Designing a minibinder against a Pyricularia C-type lectin domain-containing protein

The target is a C-type lectin domain-containing protein from Pyricularia, possibly just one domain of it. The site is a largely hydrophobic helical face with an arginine near one end, and the binder is an 83-residue, four-helix miniprotein. All structures and binding outcomes here are predicted, not measured.

Target sequence: MEFSGFRTSGSGHVLIELRFVDLAYKIWLAVTTLAAGLARSQPHECYPSSDEHNCTLSLLADLQSYRQLIGLWDWECRRIGGVGTDGQWEPAAGQWSIGGRGLEHTIELVITHHGTPQRPNGGFWYGGAWHYLDQGWLYDCADADRRTVCTQVEFRCKEL

Starting binder: MNKIKKTMKIVLDDVLEIISEFTPEEEAKEKKKKVEELKKKAEEAKNLNELIKILEELKKISSFELISMLIERFIDVLKKAQQ

A model of the two together, with the target as the first chain:
């Protein structure tokens, strides 16, 4: 199926109209992308814990680029740390030291690779305890513009 | 707030280009000056209310109905983000 814009006319007037529409489209795209990003910023990466002493480590992995975002959340799913941003995602494998607001220890995360095709292989230390990533909750968290898989690992982050 | 300010910059820059290319030169001078002032305010803004006010001013500056509709959509997105 072909739409307008497949082949341009040679008229200067057509190029001027395309320029205006192009700029308007760029505005529309920027605003729409922001709206989608803001709508995603909440519960899909974190579900609240019933225990106020627990935190959640989240991985949001893009199955196409093999890059990921790493999030750290308190028991009410407020973001308290993480690695990566929408403009600069992290590699699928590596080692990270992640601090969280109000936490006494850092998370020492090791991901050796994503299992083919879906599970992250590795784990993290927190306060002398090891937590396997494959014991976490793995689920499809795809959105309109990405094929993504999410992992959440709940862990004790505050002493009683 | 970083993503919102990045989007503000894109919108303000593109509106500035639209004014420069599709507005009569005499009218464009004053409008471009106002938009440049709004760009500086957007970089310095501390909260969403300030950004919403900047977009309301930008909407008043625009003489193109399509562009005003897109700015209003942005305002609505930011108002929802406050809830």
């Amino acid at each position: 199926m072909e739409f307008s814009g497949f082949r341009t006319s040679g008229s200067g007037h057509v190029l001027i109209e395309l320029r205006f529409v192009d700029l308007a489209y760029k505005i529309w795209l920027a605003v729409t992308t922001l709206a989608a990003g803001l709508a995603r910023s909440q519960p899909h990466e974190c579900y609240p814990s019933s225990d106020e002493h627990n935190c959640t480590l989240s991985l949001l992995a893009d199955l196409q680029s093999y890059r990921q975002l790493i999030g750290l959340w308190d028991w009410e799913c407020r973001r308290i740390g993480g690695v990566g941003t929408d403009g600069q995602w992290e590699p699928a494998a590596g080692q990270w030291s992640i601090g969280g607001r109000g936490l006494e220890h850092t998370i020492e995360l090791v991901i050796t690779h994503h299992g083919t095709p879906q599970r992250p292989n590795g784990g993290f230390w927190y306060g002398g305890a090891w937590h396997y990533l494959d014991q976490g909750w793995l689920y499809d968290c795809a959105d309109a513009d990405r094929r993504t898989v999410c992992t959440q690992v709940e862990f004790r982050c505050k002493e009683l | 707030m970083n993503k919102i300010k990045k989007t503000m910059k894109i919108v303000l820059d593109d509106v500035l280009e639209i004014i420069s290319e599709f507005t009569p030169e005499e009218e464009a001078k004053e409008k471009k000056k106002k938009v440049e002032e709004l760009k500086k305010k957007a970089e310095e803004a501390k909260n969403l209310n300030e950004l919403i006010k900047i977009l309301e001013e930008l909407k008043k500056i625009s003489s193109f109905e399509l562009i005003s509709m897109l700015i209003e959509r942005f305002i609505d997105v930011l108002k929802k983000a406050q809830q």

Initially, binder helices 1 and 4 cover the target from Ile16 to Ala35, with binder Glu17 and Glu21 forming salt bridges to target Arg19. Each trial is compared with the best design so far, called the parent sequence.

Trial 1. E25P replaces a helix 2 glutamate that has no consistent contact with the target. The variant is expected to bind about as well, so the parent sequence stays. Proline also sits clear of the target, which probably explains the indifference.

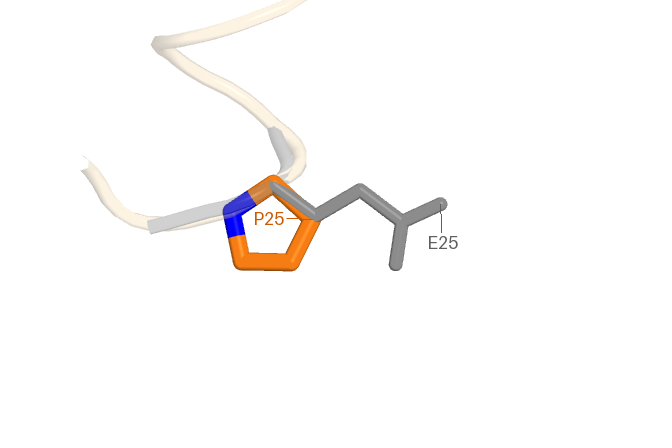
E25P, with no target residue near enough to draw; close-ups show old side chains in gray, new ones in orange and target residues in blue. The close-ups each come from a single predicted structure, whose polar contacts are dashed; a bond that most other predictions lack is treated as absent in the text.

Trial 2. N2G/D14N/N47S changes two loop asparagines outside the interface and a helix 1 aspartate resting on target Ile27. The result is expected to be a stronger binder and becomes the parent sequence. The pose shifts: Asn14 keeps that contact, Ser47 meets target Tyr139, and Gly2 grazes target Pro48 to Ser50 and Glu154. Binder Met1 gains backbone hydrogen bonds with target Tyr47 and Pro48 and lies against target Trp137. This second patch plausibly supplies the gain, though no single substitution can be credited.

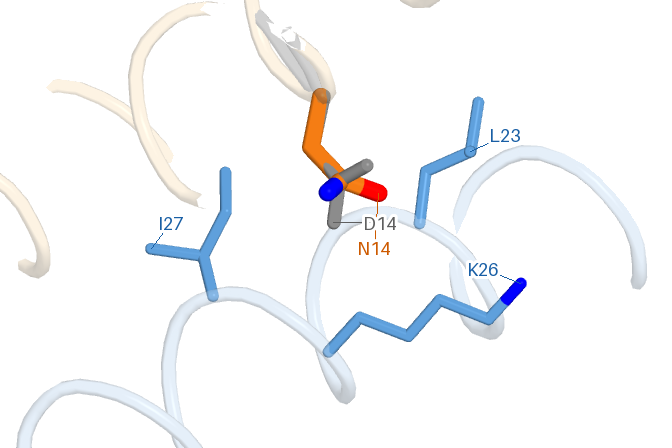
D14N beside target Leu23, Lys26 and Ile27.

Trial 3. V77F enlarges a helix 4 valine that sits against target Ala35. This variant is expected to be a much weaker binder. No reliable pose emerges, so it is only an inference that the ring cannot fit between the closely apposed helices.

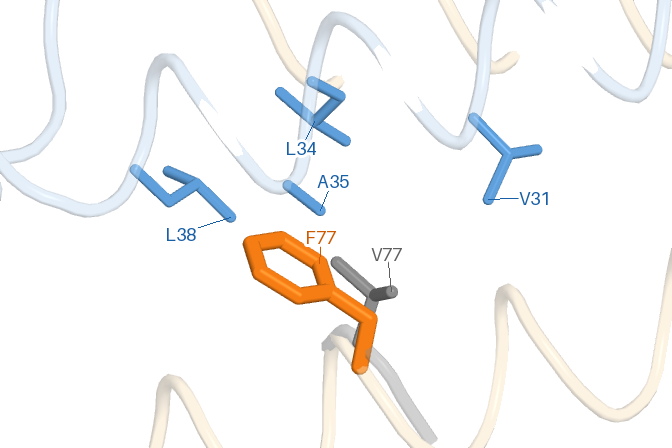
V77F superimposed on the earlier pose, with target Val31, Leu34, Ala35 and Leu38.

Trial 4. G2T puts a branched side chain where glycine skims target Pro48 to Ser50 and Glu154. A weaker binder is expected. The pose moves, Thr2 finds no lasting partner, and binder Met1 loses its backbone bonds and its contact with target Trp137. Glycine's small size and flexibility may let the terminus settle against the target.

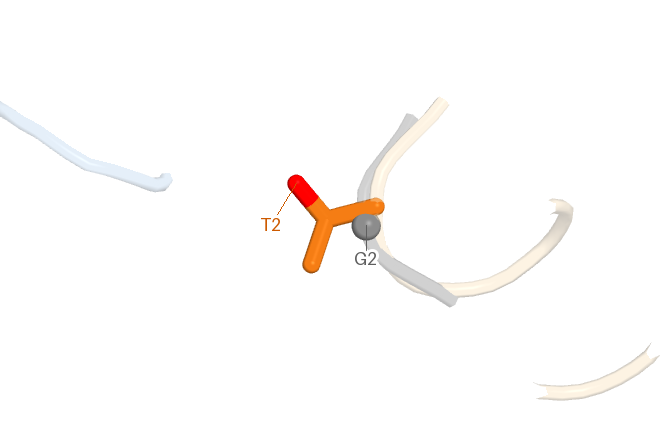
G2T, with no target residue within drawing range.

Trial 5. K46Y replaces a loop lysine that hydrogen-bonds to target Asp134 and Gln135 and pairs its backbone with target Leu138. Predicted binding is essentially unchanged, and lysine stays. Tyrosine keeps the backbone pairing and leans on target Leu138, perhaps making up for the lost polar contacts.

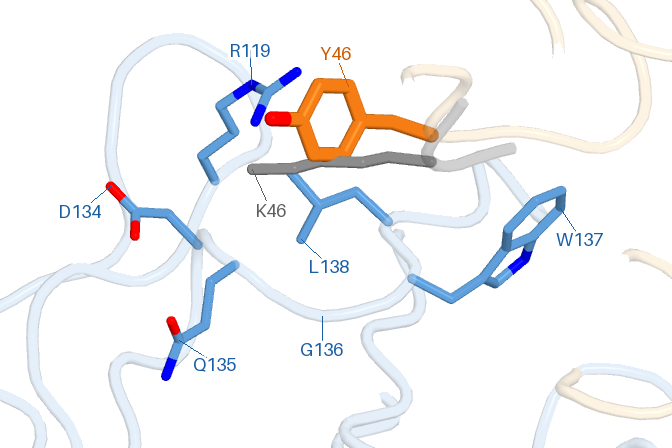
K46Y near target Arg119 and Asp134 through Leu138.

Trial 6. F22P alters the end of helix 1, where phenylalanine nestles against target Ile16, Arg19 and Phe20. The design is expected to be a far weaker binder. Proline makes no sustained contact, and binder Glu21 loses its salt bridge to target Arg19. Lost hydrophobic packing, possibly with a distorted helix end, is the likely cost.

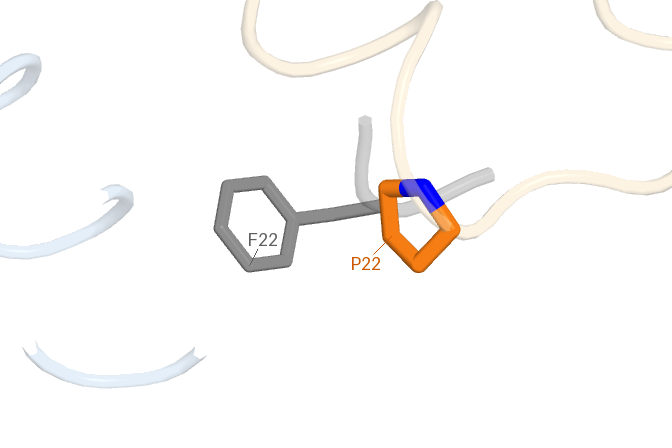
F22P, with the old binder overlaid on the new pose.

Trial 7. L48R puts a charge in place of the helix 3 leucine touching target Tyr47. The expectation is a weaker binder. In a shifted pose, arginine only brushes target Leu38, and binder Met1 lets go of the second patch. The aromatic surface there seems to prefer a nonpolar partner.

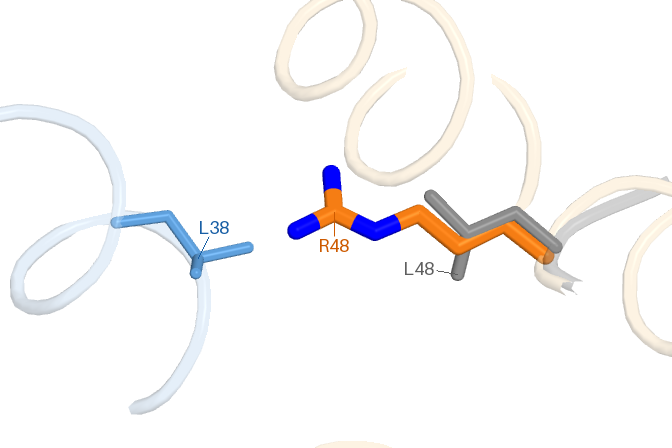
L48R beside target Leu38.

Trial 8. I4M/L70W/Q82T changes Ile4 in helix 1, against target Leu34, Leu38 and Tyr47; Leu70 in helix 4, against target Ala24, Ile27 and Trp28; and Gln82, whose backbone bonds to target His44. Together they are expected to give a much weaker binder. Met4 keeps the same partners, Trp70 retains only target Trp28, and Thr82 loses the hydrogen bond. Tryptophan may be too bulky here, but its effect is not isolated.

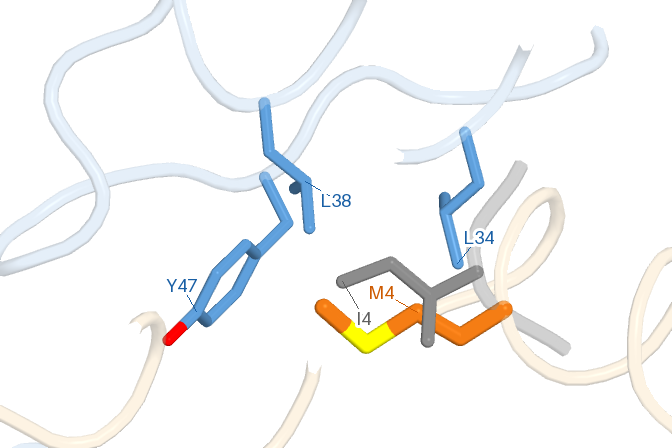
I4M among target Leu34, Leu38 and Tyr47.

Trial 9. I67V shortens a helix 4 isoleucine lying on target Phe20 and Ala24. A comparable binder is expected, and the parent sequence stands. Valine only just reaches target Phe20, suggesting that the extra carbon's packing contributes little.

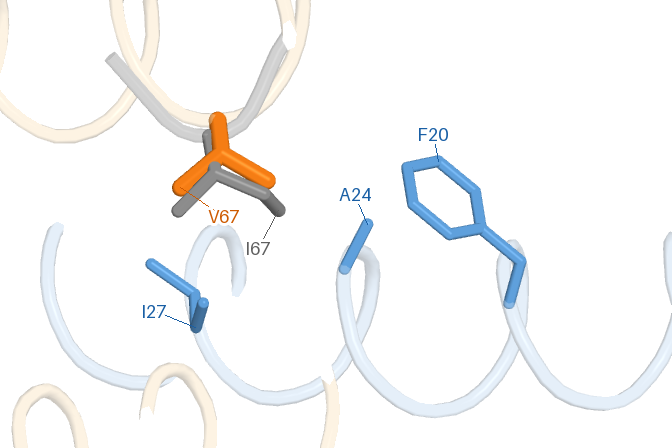
I67V facing target Phe20, Ala24 and Ile27.

Trial 10. F22L exchanges the ring contacting target Ile16, Arg19 and Phe20 for an aliphatic side chain. This is expected to be a stronger binder and is carried forward. Leucine holds target Ile16 and Phe20, and binder Leu66 now reaches that phenylalanine too. Unlike proline, leucine preserves hydrophobic contact and suits a helix, while its smaller size may let neighbours close in.

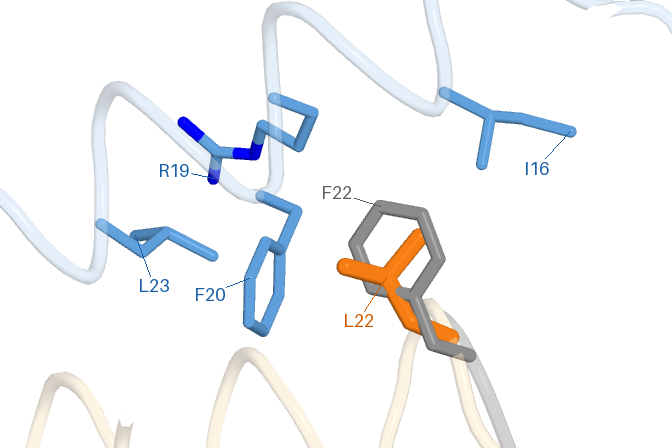
F22L with target Ile16, Arg19, Phe20 and Leu23.

Trial 11. K5W replaces a helix 1 lysine lying along target Trp137. The variant is expected to be a weaker binder. The two tryptophans do not stack: the pose shifts, Trp5 has no regular partner, and binder Met1 detaches. A slender, flexible lysine probably fits beside the target ring more easily.

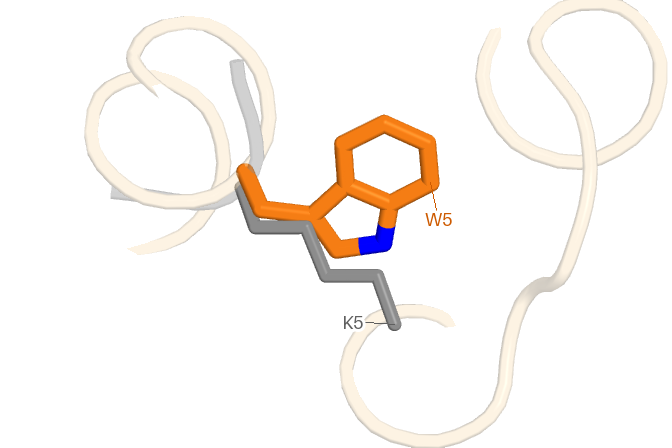
K5W, with no target residue close enough to show.

Trial 12. S47V swaps a loop serine in glancing contact with target Trp137 and Tyr139. A far weaker binder is expected. Valine does not engage the target, and binder Met1 and Gly2 lose their backbone hydrogen bonds. Serine's light contacts hardly explain so large an effect; branching may disturb the loop's shape.

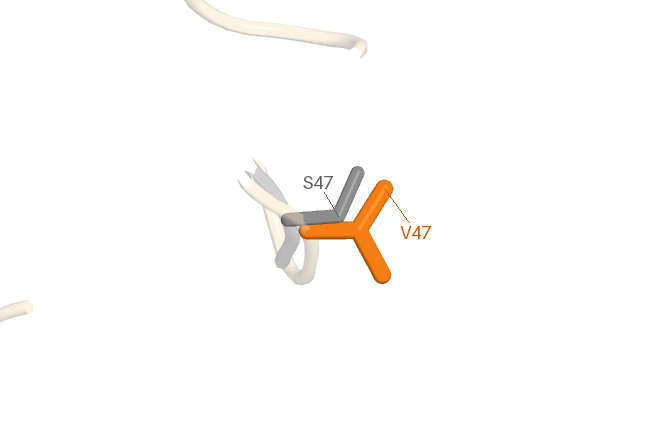
S47V, with the old binder superimposed on the new pose.

Trial 13. S47W/L70W/F74M changes that serine and two helix 4 residues: Leu70, on target Ala24, Ile27 and Trp28, and Phe74, on target Val31 and Leu34. The combination is expected to be a much weaker binder. Trp47 spreads over target Leu138 to Asp140, but Trp70 keeps only target Trp28 and Met74 only target Val31. L70W is shared with trial 8, which raises suspicion without establishing blame.

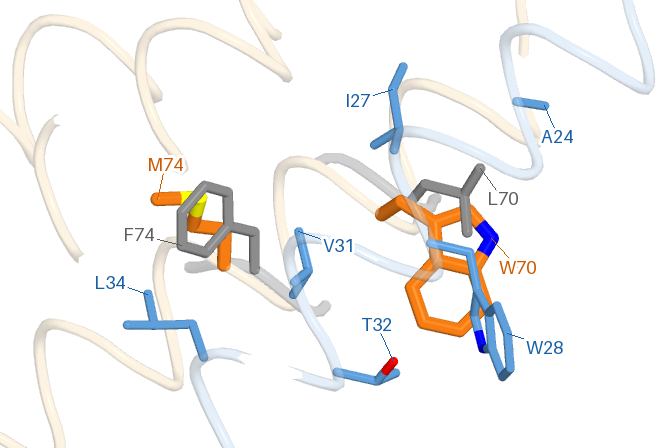
L70W/F74M opposite target Ala24, Ile27, Trp28, Val31 and Leu34.

Trial 14. L48D makes an acid of the leucine now resting against target Tyr47 and Trp137. It is expected to yield a weaker binder. Aspartate hydrogen-bonds to both residues and touches target Tyr139, yet binder Met1 loses its backbone bonds. The new bonds may not repay the cost of burying a charge, and neither charge tried here matches leucine.

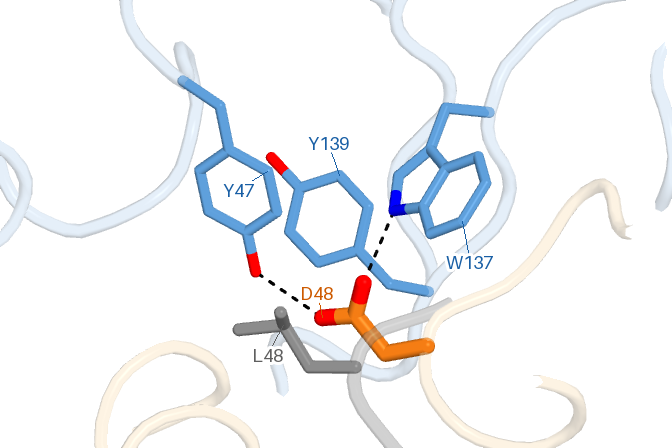
L48D among target Tyr47, Trp137 and Tyr139.

Trial 15. F74V trims the helix 4 phenylalanine covering target Val31 and Leu34. The design is expected to be a stronger binder and becomes the parent sequence. Val74 keeps only target Val31, which binder Arg73 now also contacts, giving up its bond to target Thr32. Farther away, binder Leu22 and Phe64 gain target Phe6. Removing bulk may let the bundle seat better, despite some lost helix 1 packing.

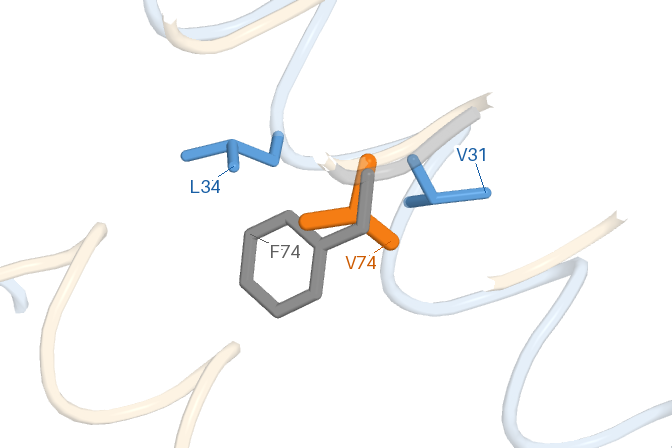
F74V beside target Val31 and Leu34.

Trial 16. K3M replaces a helix 1 lysine that touches target Leu34, Gly37 and Pro48 and shares a backbone bond with that proline. Binding is expected to be much the same, so lysine remains. Methionine reproduces these contacts, suggesting that the charge is dispensable.

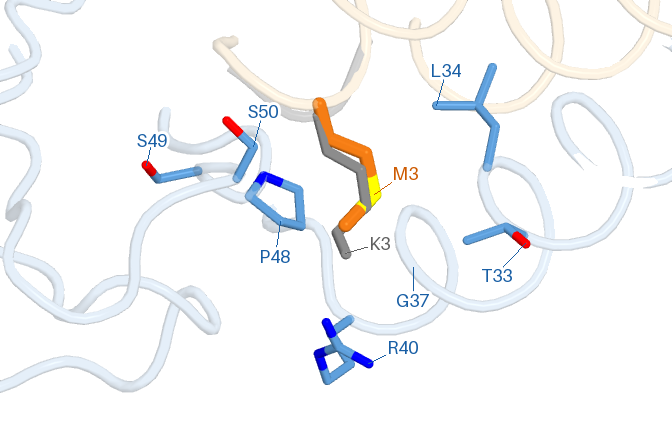
K3M near target Leu34, Gly37, Arg40 and Pro48.

Trial 17. T23A changes the loop threonine after helix 1, whose backbone hydrogen-bonds to target Arg7. The result is expected to be a far weaker binder. That bond survives, though binder Leu22 loses target Phe6. These contacts scarcely account for the drop; threonine may help organize the turn.

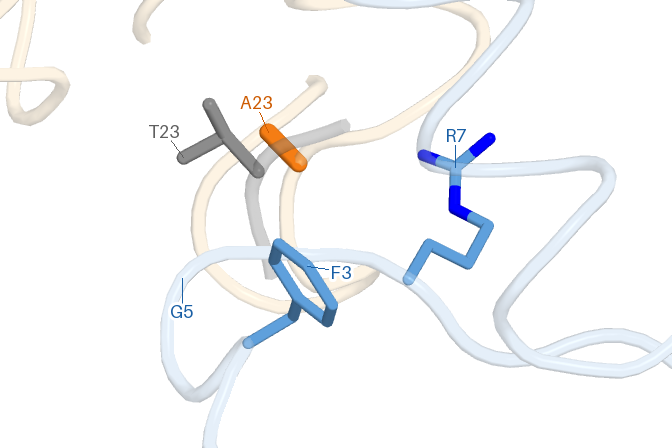
T23A with target Phe3, Gly5 and Arg7.

Trial 18. V15T/E25P/E65K alters Val15 in helix 1, grazing target Ile27; Glu25, now grazing target Arg7; and Glu65 in helix 4, outside the interface. A much weaker binder is expected. Thr15 still brushes target Ile27, Pro25 and Lys65 have no stable partners, and binder Phe64 loses target Phe6. The contacts leave the cause unclear. E25P was neutral alone, but in an earlier parent sequence, so no substitution can be excluded.

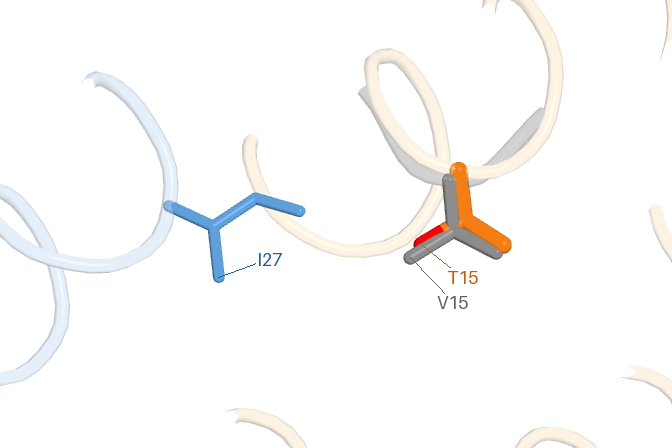
V15T beside target Ile27.

The best design overall carries N2G/D14N/F22L/N47S/F74V and is expected to be a far stronger binder than the start, with a confidently modelled interface.

Final binder: MGKIKKTMKIVLDNVLEIISELTPEEEAKEKKKKVEELKKKAEEAKSLNELIKILEELKKISSFELISMLIERVIDVLKKAQQ

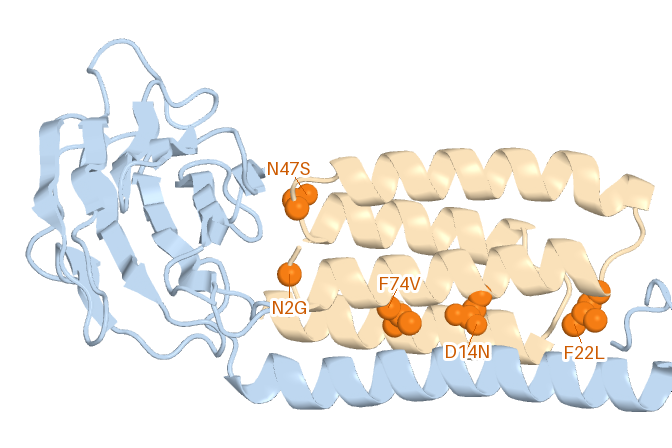
The final complex, with the target pale blue, the binder pale orange and side chains that differ from the start as orange spheres.

Along the target's helical face, the predictions favor moderately sized aliphatic side chains: binder Leu22 on target Phe6, Ile16 and Phe20, Leu70 on target Ala24, Ile27 and Trp28, and Val74 and Val77 over target Val31, Leu34 and Ala35. Phenylalanine fares less well at binder positions 22, 74 and 77. Binder Glu17 and Glu21 pair with target Arg19, although neither is varied.

At the second patch, around target Tyr47, Trp137 and Tyr139, the predictions favor a binder with glycine at 2, slender lysine at 5, small serine at 47 and nonpolar leucine at 48. Binder positions 3 and 46 tolerate the replacements tried, which keep their backbone bonds. Many setbacks loosen binder Met1, but it is not a steady contact in the final design, so it may simply reflect how the terminus sits. The predictions also favor keeping binder Thr23 and avoiding proline at 22, valine at 47, charge at 48 and tryptophan at 5 or, less certainly, at 70.